Side-chain swaps in a minibinder against the toxin CcdB

The target is the toxin CcdB from Azospirillaceae. Its binding site is a patch of strands and loops with a largely nonpolar center and a more polar rim. All structures and outcomes here come from computation, so each statement about binding is a prediction and not a measurement.

Target sequence: MRHLDVCINPDAAGSPDHPVPYLLVVQGDHVEVATSRVVIPLARLHPGSPVARELTPVVEVAGERLVVMSPLIAGIPVRDIGPAVASLTERHSEIRRAIDVLTGDF

Starting binder, 86 residues: SRFEIIEEKEDSLVVRRRMRVGGNDIDIIVEAFKNGLVIRKADIEDSKIESHALFPVDRPKSDEEVYDKARRVMNLLIDMFEEIFG

Here is the predicted structure of the unmutated complex.
Amino acid sequence: MRHLDVCINPDAAGSPDHPVPYLLVVQGDHVEVATSRVVIPLARLHPGSPVARELTPVVEVAGERLVVMSPLIAGIPVRDIGPAVASLTERHSEIRRAIDVLTGDF
Amino acid sequence: SRFEIIEEKEDSLVVRRRMRVGGNDIDIIVEAFKNGLVIRKADIEDSKIESHALFPVDRPKSDEEVYDKARRVMNLLIDMFEEIFG
């Protein structure tokens, strides 16, 4: 799995309406840690949700709108991350900005 | 209060909020440490997410500042979930 891969959340497998279907890999490709990855959960957005913020941007994966839950950025074991099904490399600047906002770059 | 204090440890404070938003069960635990470490645990419909952050520029200098840190982090998470799922 690579930087900005959108991976299946195994905890959501078999539950098509689970609120957190994917995990976004935000760990840089040059970081060669075999056992864990830094990820941000992607949550399903209900139709009435407010517009995306810099901290929690809205992205699209397979025609579905998802919220990048940056405050829940986490290092998790590789075994808890499903296969990659998409990439958000086109959204690199937005995701980088969300992490910068989270870590005090205001 | 939007959350409850569930434990006051020598080096940290633990706060918890359980909520149901848009049909989703969410259980949030925030532990704020005197050294500036914050542990954020979210159980979102049995998907357990644990996030650790150390923000040395915002290190609390008193028990009141440890509580304020826990409160602000918890309120941010509560507001995020209400916005996303509400």

In the starting complex, two binder strands and a helix gather around target Pro71 and Leu72, while the turn between the strands lies beside target Asp11, His18 and Pro19. This design is the current lead until a variant betters it.

The first swap, F55N, replaces a binder loop phenylalanine that grazes target Thr103. Were the binder to take it on, the predicted result would be a loss of binding. The variant cannot be placed reliably on the target. So faint a contact hardly explains this, and the ring may instead support the binder's own fold.

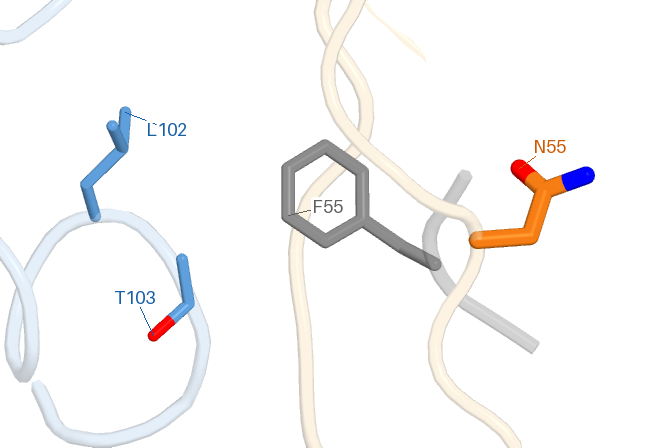
F55N is shown near target Leu102 and Thr103, with the old side chain gray, the new one orange and the target residues blue. Here and below, any dashes link polar atoms that lie close in one sampled model; the discussion ignores those that don't recur across predictions.

I84K changes a helix isoleucine that rests on target Val67 and Met69. With this swap, the modeled complex seems more loosely bound. No dependable arrangement emerges, probably because a charged amine is a poor partner for two nonpolar side chains.

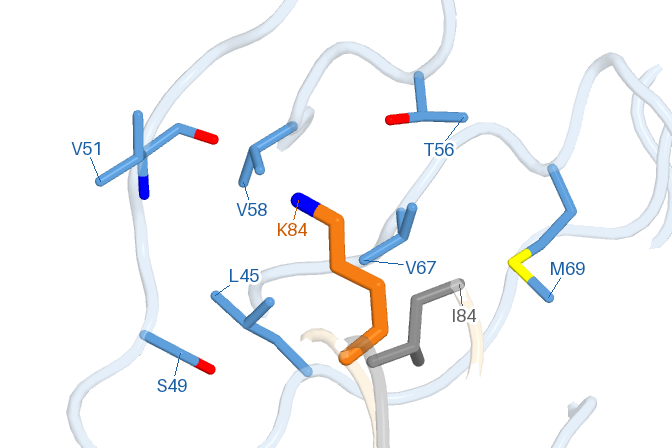
I84K is shown with nearby target residues, including Leu45, Val67 and Met69.

E83D shortens a helix glutamate that touches target Pro50, forms a salt bridge with target Arg53 and hydrogen-bonds through its backbone to target Ser49. Should it be made, recognition of the target is expected to improve, and E83D is carried forward. Aspartate keeps the packing and the salt bridge but loses the hydrogen bond, while binder Phe55 gains contact with target Phe106. The shorter side chain may fit the rim more easily, though the contacts give no clear reason.

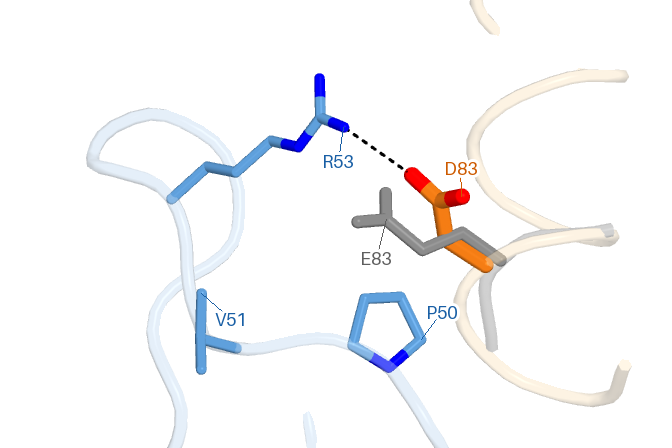
E83D is shown beside target Pro50, Val51 and Arg53.

D46T alters an aspartate in the binder's turn that only brushes target Asp11. Against the current lead, it is predicted to make a poorer binder. Threonine skims target His18 and Pro19. Among other shifts, binder Ile44 loses its backbone hydrogen bond to target His18 and its contact with target Val20, and binder Asp58 nears the like charge of target Asp105. A side chain branched so close to the backbone may distort the turn.

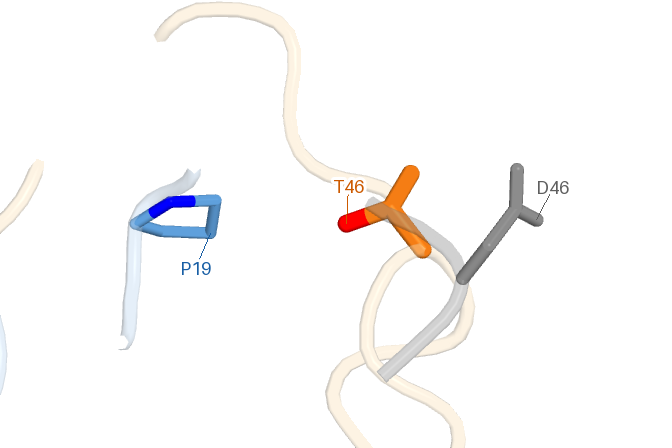
D46T is shown next to target Pro19.

D46G removes the side chain of the same aspartate, at the fringe of target Asp11. Its computed effect is to improve binding, and it joins E83D in the current lead. Glycine makes just as little contact. Binder Asp83 gains the backbone hydrogen bond to target Ser49, while binder Ser47 loses its bond to target Asp11. The turn may need backbone angles that come easily to glycine, less so to aspartate and poorly to threonine.

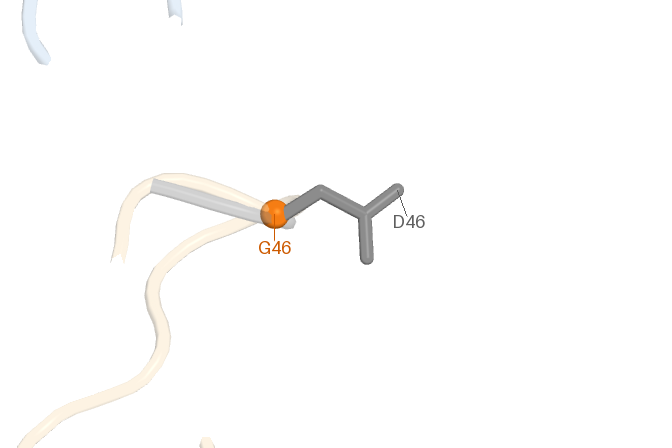
D46G is shown with no target residue close enough to draw.

S47H enlarges a strand serine that hydrogen-bonds to target Asn9 and lies against target Asp11. Were the binder to adopt it, a large loss of binding would be expected. The model finds no trustworthy placement, which suggests that a ring cannot fit where the small hydroxyl sits.

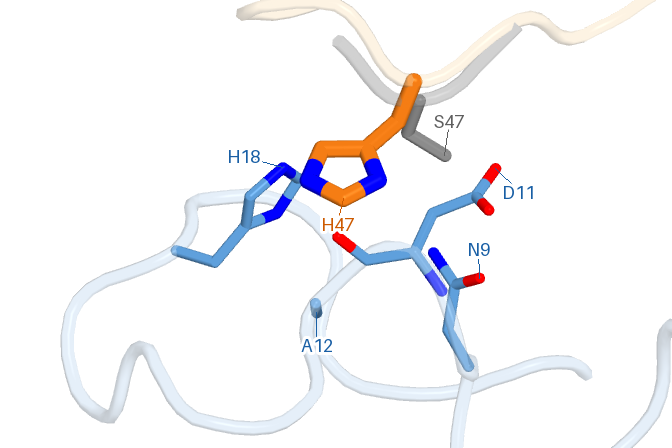
S47H is laid onto the earlier design's pose, near target Asn9, Asp11, Ala12 and His18.

E45N replaces a turn glutamate that leans on target His18 and Pro19 and bonds to that histidine through its backbone. With asparagine here, the modeled complex seems far more loosely bound. Its geometry is uncertain. Asparagine has the same backbone groups to offer, so the cause may be its shorter reach, its lack of charge or a reshaped turn.

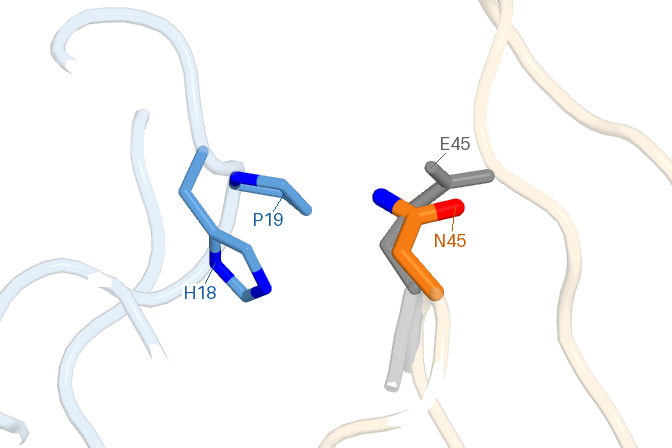
E45N is laid onto the earlier design's pose, beside target His18 and Pro19.

A53L lengthens a strand alanine that has no lasting contact with the target. Should it be made, recognition is predicted to improve greatly, and the current lead becomes D46G/A53L/E83D. Leucine reaches target Ile73 and Leu102, while binder Phe55 settles on target Thr103 and binder Leu77 on target Leu72. The likely gain is the burial of nonpolar surface that alanine is too short to cover.

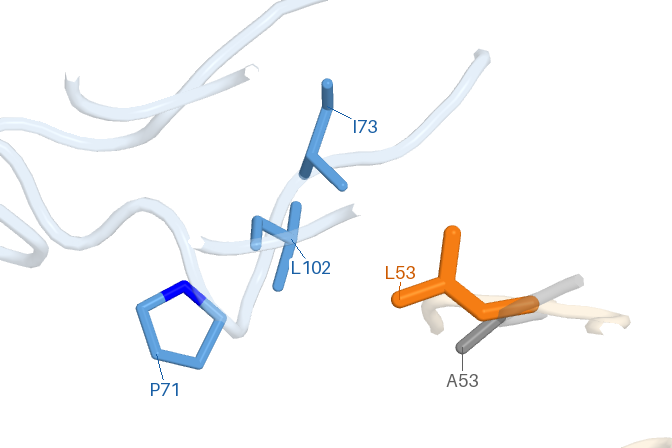
A53L is shown with target Pro71, Ile73 and Leu102.

L77M exchanges the helix leucine that now touches target Leu72. Against the current lead, the variant is predicted to be a weaker binder. Methionine holds the same contact, and binder Ile44 adds one with target Met69, so the contacts do not explain the loss. The more flexible side chain may cost more to hold still.

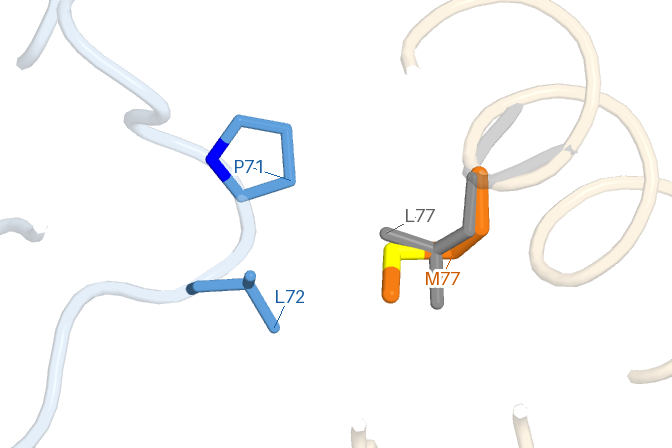
L77M is shown beside target Pro71 and Leu72.

D83G strips the helix aspartate, which in the current lead touches target Pro50 and bonds through its backbone to target Ser49, but no longer forms the salt bridge. What this does to computed binding is essentially nothing, and aspartate stays. Glycine only grazes target Leu45, Ser49 and Pro50, suggesting that the aspartate's contacts are worth little.

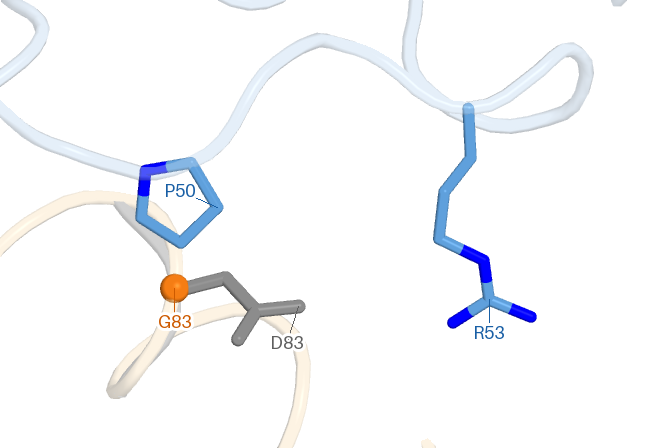
D83G is shown near target Pro50 and Arg53.

M80I replaces a helix methionine nestled among target Thr56, Met69, Pro71 and Leu72. Were the binder to take it on, the predicted loss of binding would be large. Isoleucine keeps target Thr56 and Pro71 and adds Arg53, but misses Met69 and Leu72. Binder Leu76 and Leu77 also lose target Pro71 and Leu72, respectively. A short, branched side chain apparently cannot follow methionine's path.

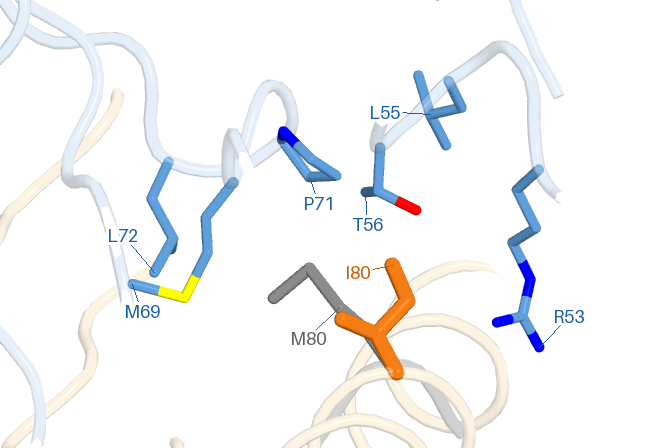
M80I is shown among target Arg53, Leu55, Thr56, Met69, Pro71 and Leu72.

G46K puts lysine in place of the turn glycine, which scarcely meets target Asp11. With this swap, the modeled complex seems much more loosely bound. No reliable binding geometry is found. As with threonine, the result fits a turn that depends on glycine's freedom, and the positive charge may add to the cost.

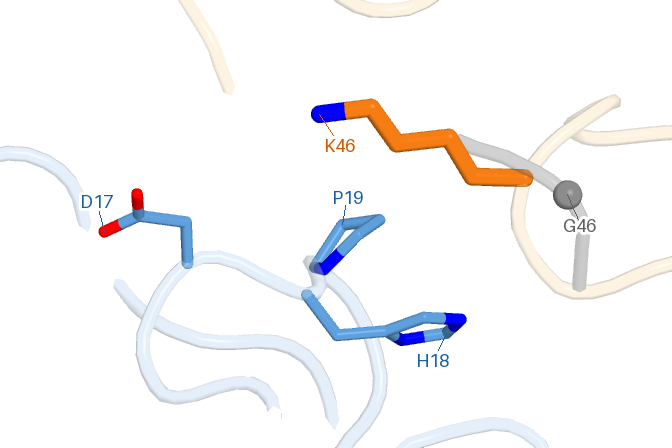
G46K is shown with target Asp17, His18 and Pro19.

S47D gives a charge to the position where serine bonds to target Asn9 and touches target Asp11. Should it be made, recognition is expected to deteriorate sharply. The new aspartate hydrogen-bonds to target His18 but sits against the negative Asp11, and binder Ile44 and Glu45 both lose their backbone bonds to that histidine. Repulsion and competition for the histidine are plausible causes. Taken with S47H, this points to a place for a small, neutral side chain.

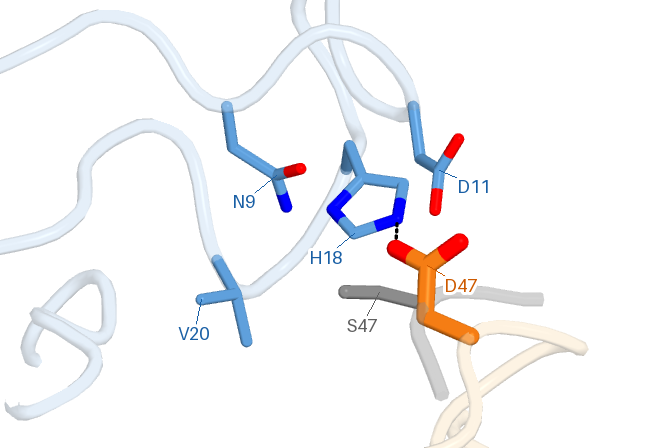
S47D is shown among target Asn9, Asp11, His18 and Val20.

L53R replaces the strand leucine lying on target Ile73 and Leu102. Against the current lead, it is predicted to make a far poorer binder. Arginine gives up that packing, touching target Thr103 and hydrogen-bonding to the target backbone at Leu102 and Thr103. These polar bonds, for which water competes, probably cannot repay the lost nonpolar burial.

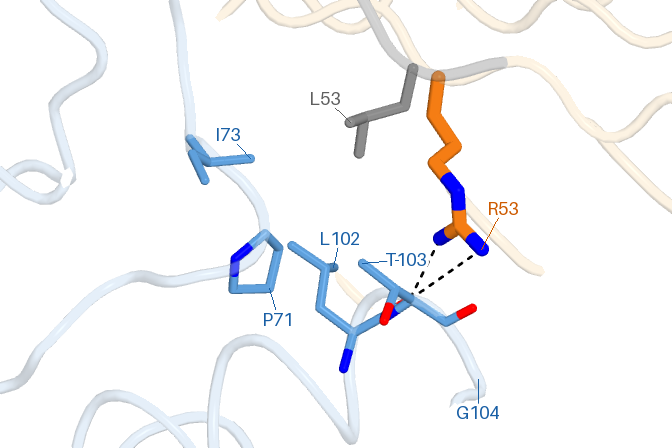
L53R is shown with target Pro71, Ile73, Leu102, Thr103 and Gly104.

L53T puts a smaller residue in place of the same leucine over target Ile73 and Leu102. Its computed effect is to reduce binding. Threonine, like alanine, makes no persistent contact with the target. The position appears to need both reach and nonpolar character.

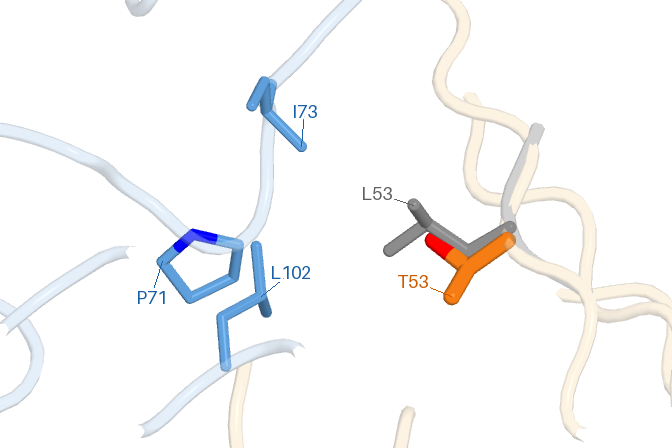
L53T is shown near target Pro71, Ile73 and Leu102.

R40Y changes a strand arginine that hydrogen-bonds to the backbone of target Pro71. Were the binder to adopt it, the expected result would be a loss of binding. Tyrosine keeps the bond and presses on target Pro71 and Leu72, but its neighbors rearrange. Binder Leu53 trades target Ile73 for Phe106, and binder Lys48 loses a backbone bond to target Asp11. The ring may win its contacts by nudging the adjacent strand out of place.

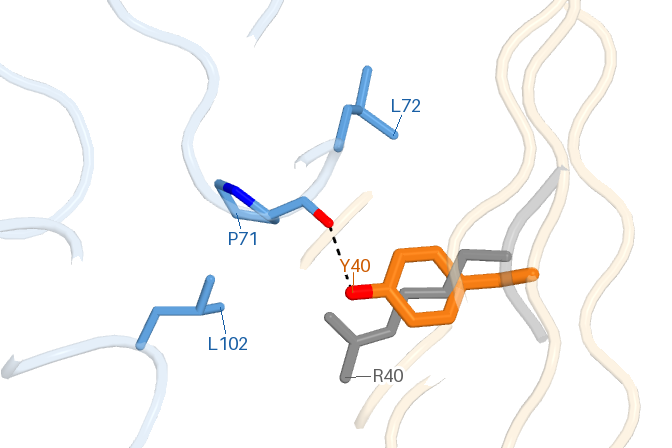
R40Y is shown beside target Pro71, Leu72 and Leu102.

S51Q extends a strand serine that touches target Leu72 and bonds to the backbone of target Ile73. With glutamine here, the modeled complex seems far less tightly bound. It bonds to the target backbone at both Pro71 and Ile73 and lies against Leu72 and Ile73. However, binder Ala42 leaves target Leu72, and binder Ser47 and Lys48 lose their hold on target Asp11. The longer side chain probably props the surfaces apart.

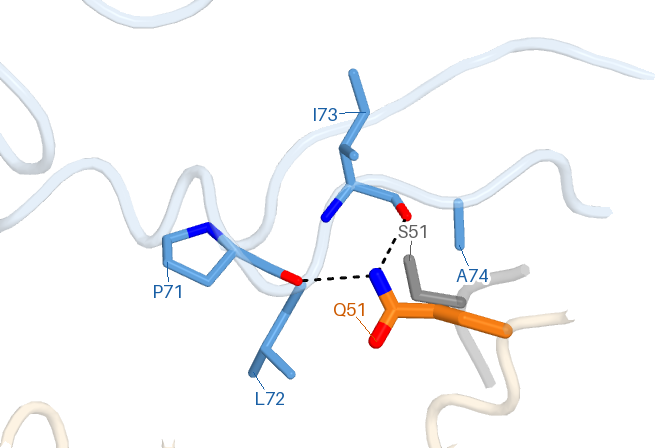
S51Q is shown along target Pro71, Leu72, Ile73 and Ala74.

D83A trims the helix aspartate that meets target Ser49 and Pro50. Should it be made, recognition is predicted to continue about unaltered, and the current lead stands. Alanine merely brushes target Leu45, Ser49 and Val51. Since glycine also serves, the benefit of E83D may come from removing glutamate more than from adding aspartate.

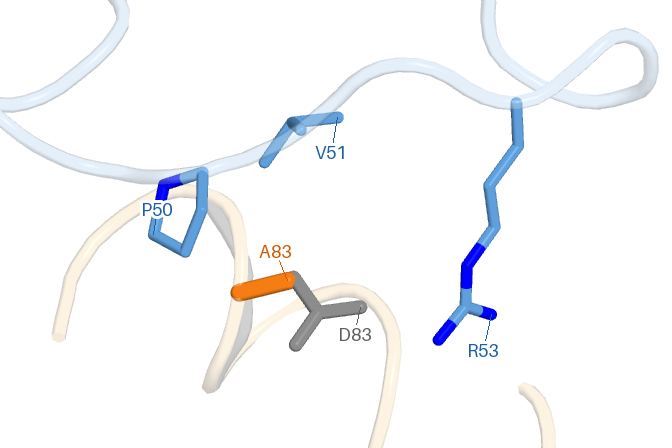
D83A is shown near target Pro50, Val51 and Arg53.

M80F sets a ring where the helix methionine contacts target Thr56, Met69, Pro71 and Leu72. Its computed effect, relative to the current lead, is to reduce binding greatly. Phenylalanine touches the same residues, and binder Phe85 gains contacts with target His46 and Met69. Yet binder Ala42 and Ser51 come off target Leu72, and binder Ser47 off target Asp11. The rigid ring seems to keep the helix engaged at the expense of the strands.

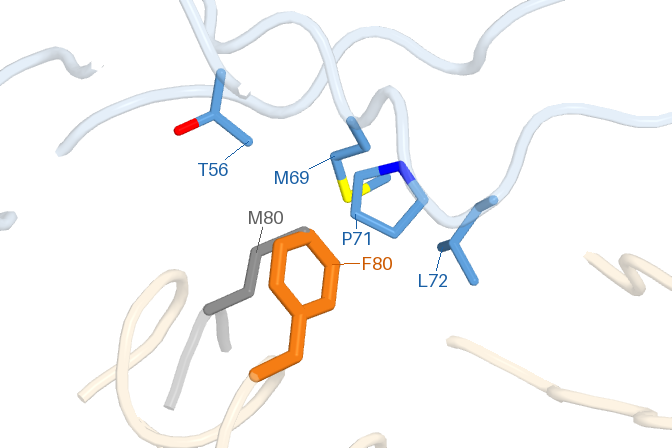
M80F is shown among target Thr56, Met69, Pro71 and Leu72.

The best design overall is D46G/A53L/E83D, which has a confidently modeled interface and is predicted to bind far better than the start.

Final sequence: SRFEIIEEKEDSLVVRRRMRVGGNDIDIIVEAFKNGLVIRKADIEGSKIESHLLFPVDRPKSDEEVYDKARRVMNLLIDMFEDIFG

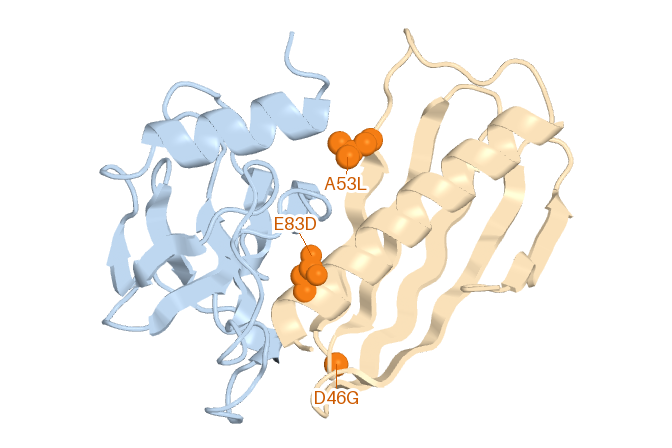
The whole final complex is shown with the target pale blue, the binder pale orange and the side chains that differ from the start as orange spheres.

For this target, the predictions favor closely fitted nonpolar side chains at the center. On the binder, these are a slender methionine at 80 across target Met69, Pro71 and Leu72, leucine at 77 on target Leu72, isoleucine at 84 on target Val67 and Met69, and leucine at 53 reaching target Ile73 and Leu102, with phenylalanine kept at 55. For the polar contacts they favor binder Arg40, small serines at 47 and 51, and a turn with Glu45 and Gly46 that presents its backbone to target His18. Binder position 83 is permissive, with aspartate preferred to glutamate, and alanine or glycine doing about as well as aspartate.

The predictions disfavor charge on the nonpolar patches, an acid at binder position 47 beside target Asp11, branching or a ring at 80, and bulkier residues at 40 or 51, whose added contacts come with losses elsewhere in the interface.